Side-chain chemistry of a minibinder against a Psychrobacter DUF3969 protein

The site on the DUF3969 domain-containing protein from Psychrobacter posed a problem of mixed chemistry. It was largely helical, with aliphatic and aromatic side chains lying among polar and charged ones, so a binder had to cover oily surface without stranding groups that need water or a hydrogen-bonding partner.

The target sequence was: MNSNDMIVSTFLIGIIRLLRLGEISIDQAHFLIFCPGALSRIEENNDLKGLAPIITQALELEDILSILGIEKYQQELTQLEQILVKRLTFDGHEFL

The starting design, a helical minibinder of 88 residues, was: MSKKEKILEAFEEAGEAYLDGEDPKEVGKKFYEALKERGVEVDEDIAIALFEFLELGGMLVIDDEDEKKELKAKLYKLHVEVLEELAN

Backbone model:
């Protein structure tokens, strides 16, 4: 995993943990990073484009909360965090 | 020293300026330079964007400067915790 991906992945994990803990709102997260502009920047960067599916899924979080409720929203946040943590702590390191 | 540990050290080095309220763009430049000194190649724009995003996270709903400082510190400390977990 390249250094750009590692840094952005760490930031995303932080944001998702703050969301899970209720320390920031989903509106703040959508303003920060879960927005079409950020997705475009990520898709255009060869080092970051592997994060595009994660950001695409995160764009749905406000709708999940408002339509499906807090329990589903918390499950989605947990799933996204697990995906990101696995990327960064992958026990089958590709460069072994 | 692992790449994750180098990133953590660089983030902590720049983070003192962030907690002191320095301009997030200048903090991001410090982070970039600290990464470069440790041989970690990243895009300067990404390093800057990280600290600009941390600053913006506090500004949408908070008019109180003390509350902004507390949220900024919380965001910073949580990112340090994530980097520490990943470095171990």
């Amino acid at each position: 995993m390249n250094s750009n991906d590692m840094i952005v992945s760490t930031f995303l994990i932080g944001i998702i943990r703050l969301l899970r803990l209720g320390e920031i709102s989903i509106d703040q997260a959508h303003f920060l990073i879960f927005c079409p502009g950020a997705l475009s920047r990520i898709e255009e960067n060869n080092d970051l484009k592997g994060l595009a599916p994660i950001i695409t899924q995160a764009l749905e979080l406000e709708d999940i909360l408002s339509i499906l409720g807090i329990e589903k929203y918390q499950q989605e946040l947990t799933q996204l965090e697990q995906i990101l943590v696995k990327r960064l702590t992958f026990d089958g390191h590709e460069f072994l | 020293m692992s790449k994750k540990e180098k990133i953590l050290e660089a983030f902590e080095e720049a983070g003192e300026a962030y907690l002191d309220g320095e301009d997030p763009k200048e903090v991001g430049k410090k982070f970039y330079e600290a990464l470069k000194e440790r041989g970690v190649e990243v895009d300067e724009d990404i390093a800057i964007a990280l600290f600009e995003f941390l600053e913006l996270g506090g500004m949408l709903v908070i008019d109180d400067e003390d509350e902004k400082k507390e949220l900024k510190a919380k965001l910073y400390k949580l990112h340090v915790e994530v980097l520490e977990e990943l470095a171990n």

All structures and outcomes came from a structure prediction model, and binding was never measured. Each variant was made from the best design so far, called the reference, and compared with it. Replacements were always in the binder.

The first variant combined I46V and L78S. In helix 3, I46 had touched target N4 and L48, while L78 in helix 4 had rested on target G14, R17 and L18. The modelled interaction became much stronger, and the variant became the reference. V46 retained the N4 contact, and S78 donated a hydrogen bond to the backbone of G14 while still touching L18. Binder K74 and H79 gained hydrogen bonds to the target's E23 backbone and T10, respectively. A small residue opposite glycine may have let the helices settle together, although neither replacement was tested alone.

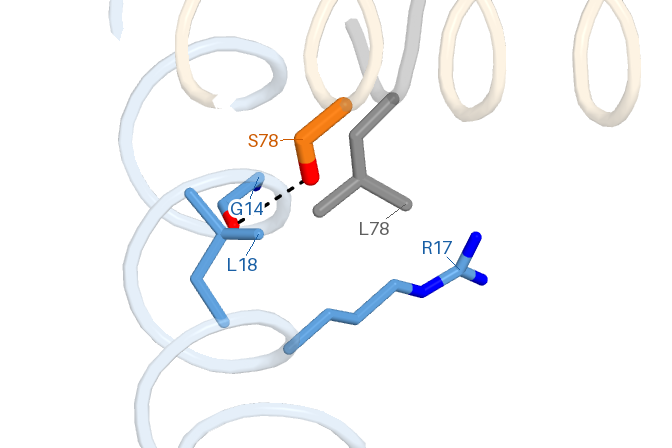
L78S beside target G14, R17 and L18, with the old side chain gray, the new one orange and target residues blue. Throughout, dashed lines are the polar contacts of just the one model drawn; the discussion ignores those that don't recur across predictions.

Next came K3E, A49Q and G58I. K3 had hydrogen-bonded to target S3 and touched M6, A49 had grazed target R41, and G58 had lacked a steady partner. Predicted binding improved, and all three were carried forward. E3 and Q49 behaved like their predecessors, and I58 just reached target L32. Binder F11 and F51 now met the target's F11, while binder F53 left it. This aromatic rearrangement may have helped, but could not be assigned to one replacement.

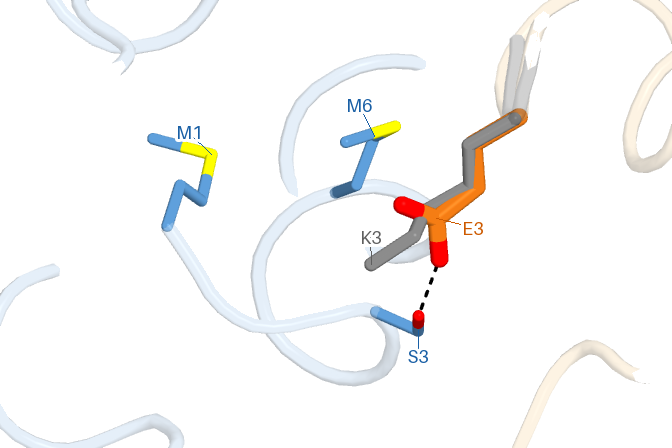
K3E with target M1, S3 and M6.

A47L and V61M both enlarged side chains in helix 3. A47 had made no regular contact, and V61 had lain against target Q28 and F31. The result was a better predicted binder and became the reference. L47 reached target I7, and M61 added target L32, against which binder F53 and I58 also settled. The extra nonpolar coverage plausibly outweighed the polar contacts lost by binder D43.

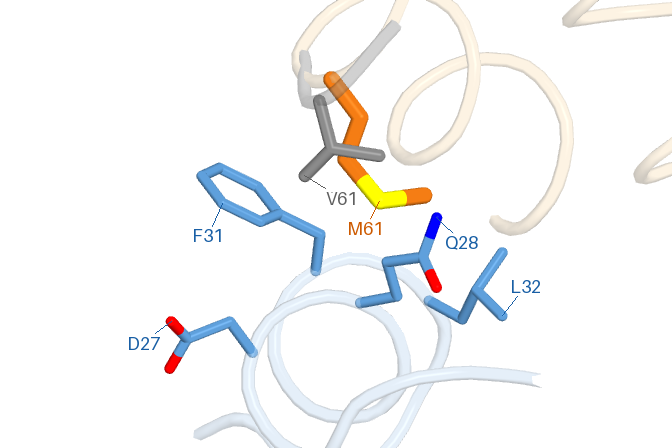
V61M with target D27, Q28, F31 and L32.

I7V was paired with H79K. The binder's I7 had covered target M6 and I7, and H79 had hydrogen-bonded to target T10 while lying against T10 and F11. Predicted binding fell sharply, so the reference stood. V7 kept the same partners, and K79 kept the hydrogen bond and the F11 contact but no longer packed against T10. These small differences hardly explained the loss, though burying a charged lysine may have been costly.

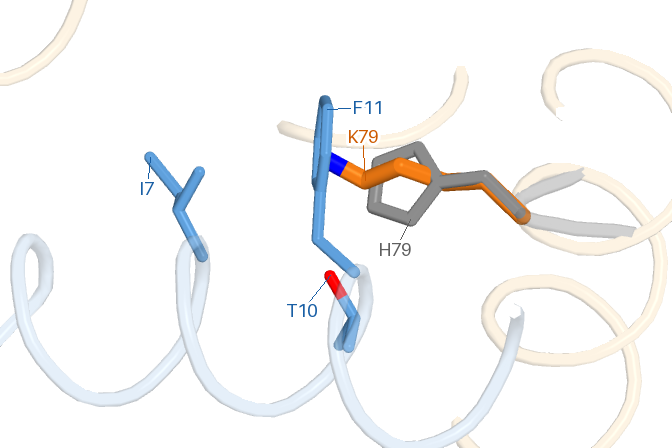
H79K with target I7, T10 and F11.

K74Y, L75K and L83E all lay in helix 4. K74 had touched target L18 and held target E23 through a salt bridge and a backbone hydrogen bond; L75 and L83 had contacted target L32 and T10, respectively. This was a far poorer predicted binder and was discarded. No reliable pose emerged, so its contacts could not be read. Removing an ion pair while putting charges in place of interface leucines was a plausible cause.

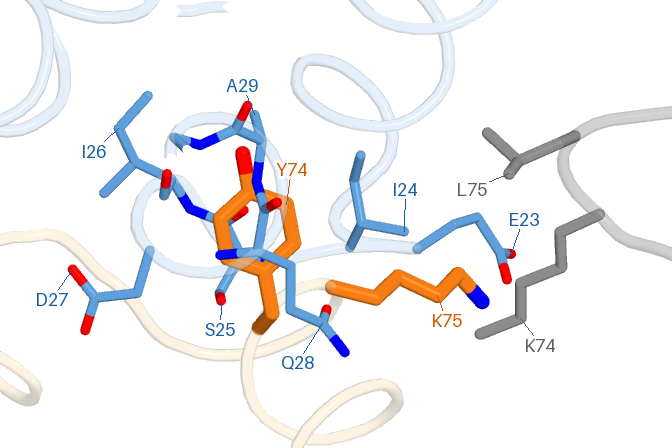
K74Y and L75K, laid onto the earlier design's pose, with the target stretch from E23 to H30.

Another variant carried F31L, E41M and L54I. The binder's F31 had touched target I7, the backbone of loop residue E41 had hydrogen-bonded to target S3, and L54 had spanned target F11 and L32. The modelled interaction weakened, and the replacements were dropped. L31 lost its contact, M41 only brushed S3, and I54 kept F11 alone. Binder I58 also left L32, suggesting that packing had loosened in several places.

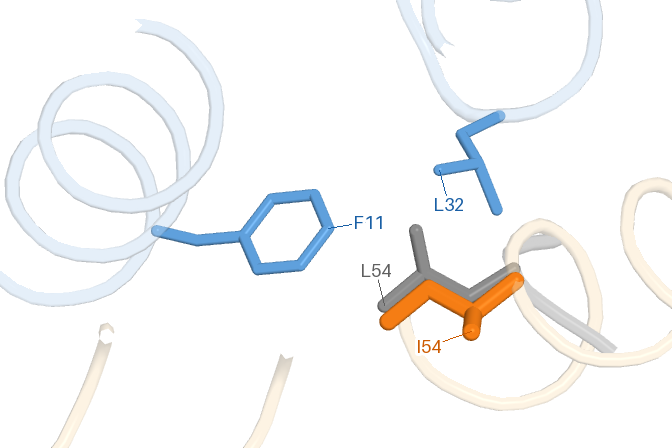
L54I with target F11 and L32.

E26K, M61E and S78N were introduced together. E26 had no steady target partner, M61 had covered target Q28, F31 and L32, and S78 had bonded to the target's G14 backbone. Predicted binding was greatly reduced, and the reference was retained. K26 made no steady contact, E61 lost L32, and N78 preserved the serine's contacts, although binder H79 lost its bond to target T10. A carboxylate beside an aromatic ring, or extra bulk opposite glycine, could have been responsible.

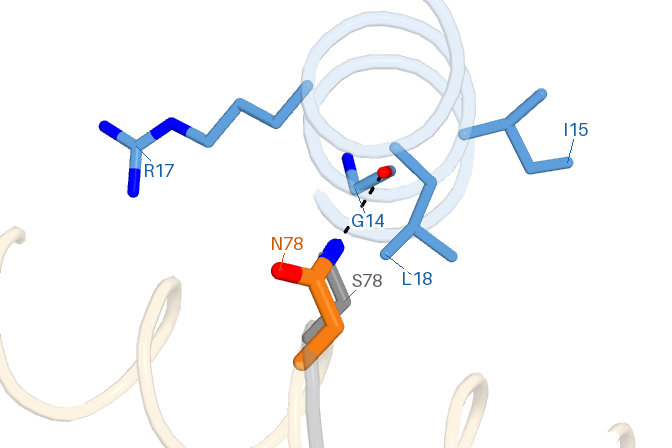
S78N with target G14, I15, R17 and L18.

In the variant with F53I, L71A and V82F, the original F53 had spread across target L32, I33, C35, G37, A38 and R41. L71 had skimmed target I24, and V82 had sat among target T10, I13 and R17. The modelled interaction became much weaker, and nothing was kept. I53 retained only I33 and R41, and A71 lost contact. F82 additionally reached target V85 and L88, but the H79 bond to target T10 disappeared. Lost coverage at 53 and crowding at 82 were both possible causes.

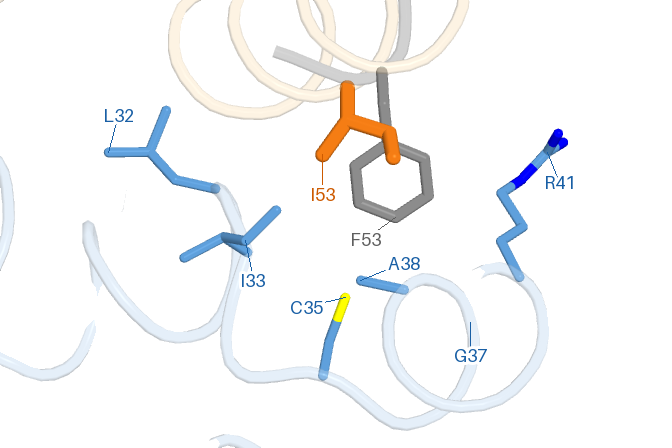
F53I with target L32, I33, C35, G37, A38 and R41.

F31M and K74N replaced the ring touching target I7 and the lysine paired with target E23. The variant was a poorer predicted binder and was set aside. M31 scarcely reached I7, while N74 still touched target L18 but made neither polar link to E23. Asparagine, short and neutral, probably could not stand in for lysine, though the weakened I7 contact may also have mattered.

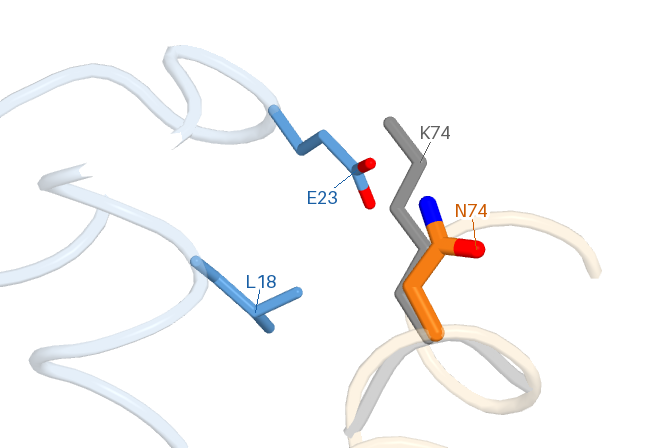
K74N with target L18 and E23.

S2K and K4L altered the amino terminus. S2 had no steady partner, whereas K4 had touched target M6 and L88 and hydrogen-bonded to the L88 backbone. Predicted binding was essentially unchanged, and the reference stayed. K2 made no lasting contact and L4 kept only M6, so the peripheral bond to L88 appeared dispensable.

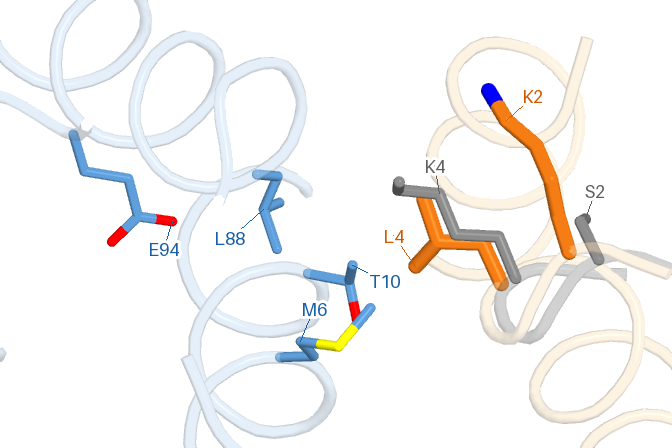
K4L and S2K with target M6, T10, L88 and E94.

E41I and K74F put nonpolar residues where there had been polar links to target S3 and E23. Predicted binding was reduced, and neither was adopted. I41 merely grazed S3, and F74 lay against target L18 and E23 without a salt bridge or hydrogen bond. Covering the glutamate was apparently no substitute for pairing with it, although the loop change confounded the comparison.

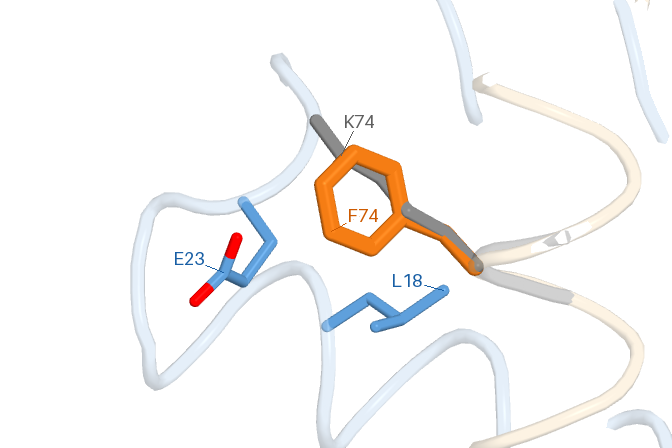
K74F with target L18 and E23.

L54H, L60V and E85Q followed. L54 had contacted target F11 and L32, L60 had touched target F31, and E85 had formed a salt bridge with target R17. The modelled interaction was weaker, leaving the reference in place. H54 and V60 kept their partners, Q85 made a neutral hydrogen bond to R17, and binder F53 withdrew from target L32 and I33. Both the lost ion pair and a polar ring amid hydrophobic groups may have contributed.

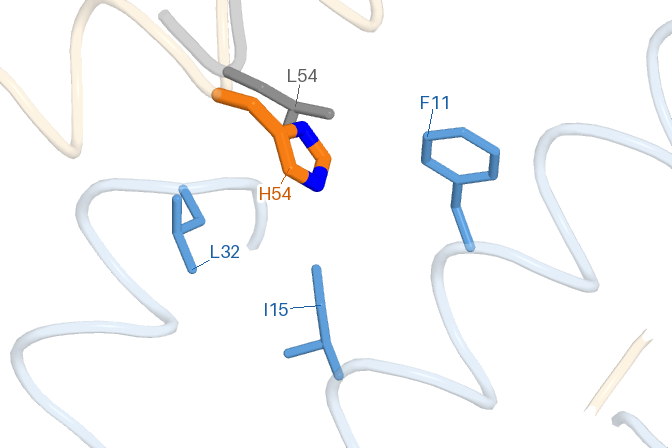
L54H with target F11, I15 and L32.

G57W was combined with H79M. G57 had only just met target F31, and H79 had engaged target T10 and F11. A much poorer predicted binder resulted and was not kept. W57 contacted target Q28, F31 and L32 and bonded to the Q28 backbone, but binder F53 and M61 lost L32, as though displaced. M79 preserved the packing without the T10 hydrogen bond. Since lysine had kept that bond in another much weaker variant, histidine may have offered a particular combination of shape and polarity.

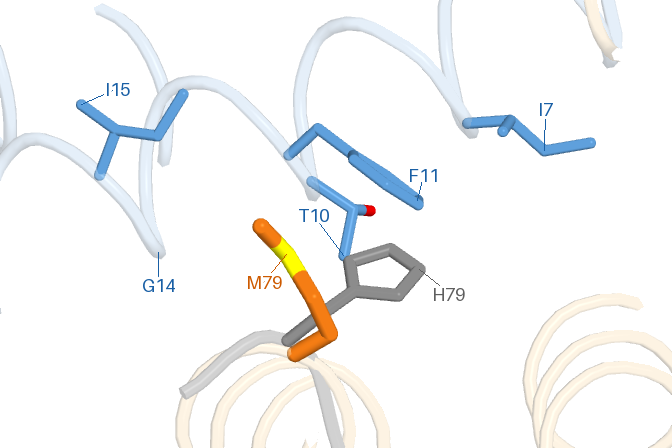
H79M with target I7, T10, F11, G14 and I15.

V46L and L50F enlarged residues that had touched target N4 and L48, and target F11, respectively. Predicted binding stayed about level, and the reference was unchanged. Both new residues kept the same partners. Binder L75 gained contact with target F11 as binder F11 and F51 lost it, suggesting that packing was redistributed without net benefit.

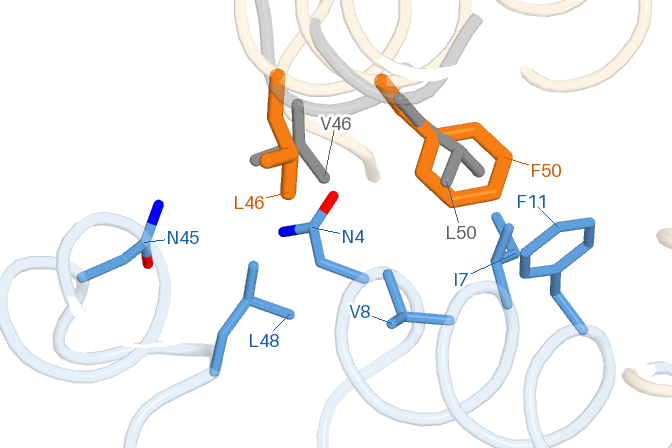
V46L and L50F with target N4, I7, V8, F11, N45 and L48.

V82L and E85K changed the valine lying against target T10, I13 and R17 and the glutamate paired with R17. Predicted binding dropped steeply, and the pair was rejected. L82 lost R17, K85 brought a positive charge close to that arginine, and binder L86 left target L88. Repulsion was a likely cause, consistent with the milder loss in the glutamine variant, though leucine may also have fitted poorly.

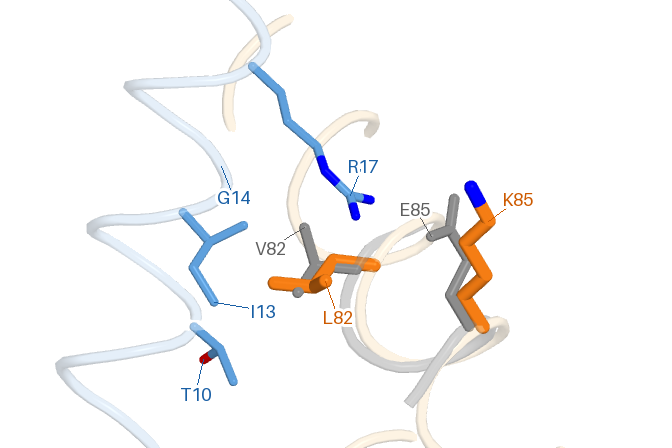
V82L and E85K with target T10, I13, G14 and R17.

K4R and L71H replaced the lysine contacting target M6 and L88 and the leucine skimming target I24. The modelled interaction weakened, and the variant was not retained. R4 kept M6 and the bond to the L88 backbone, and H71 hydrogen-bonded to target Q28. However, binder F53 lost target L32 and I33, and I58 lost L32, so the new bond may have come at the expense of hydrophobic packing.

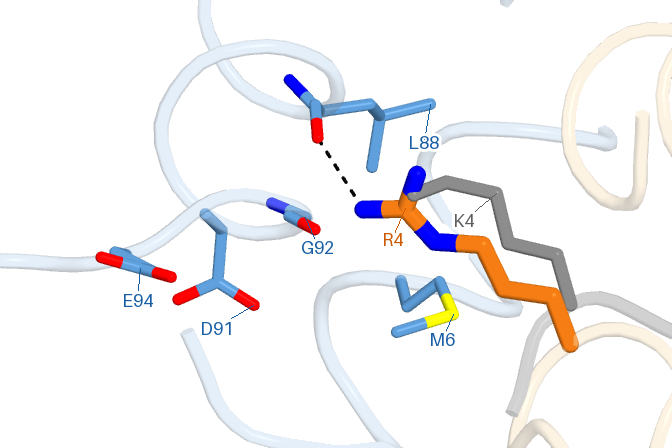
K4R with target M6, L88, D91, G92 and E94.

The best design was therefore the third variant, carrying K3E, I46V, A47L, A49Q, G58I, V61M and L78S. It was a far better predicted binder than the start, with a confidently modelled interface.

Its sequence was: MSEKEKILEAFEEAGEAYLDGEDPKEVGKKFYEALKERGVEVDEDVLIQLFEFLELGIMLMIDDEDEKKELKAKLYKSHVEVLEELAN

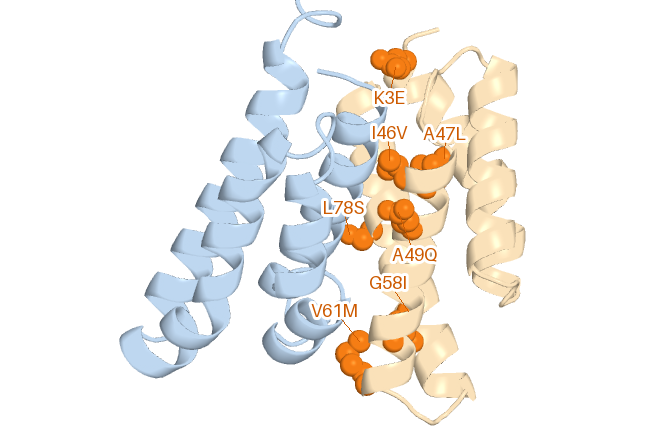
The final complex, with the target pale blue, the binder pale orange and side chains that differ from the start as orange spheres.

Because replacements came in groups, preferences at single positions remained inferences. The predictions favored a broad nonpolar face: binder I7, F31 and L47 over target I7; binder F11, L50, F51 and L54 around target F11; and the F53 ring, with I58 and M61, around target L32. On helix 4 they favored a small hydrogen-bond donor at 78 opposite target G14, histidine at 79 against target T10 and F11, and a compact valine at 82. Complementary charges flanked these, with lysine at 74 for target E23 and glutamate at 85 for target R17. Binder positions 2, 4, 46 and 50 appeared more tolerant. The predictions disfavored charges in the nonpolar face, a positive residue beside R17, and added bulk at 57 or 82, even where it brought new contacts.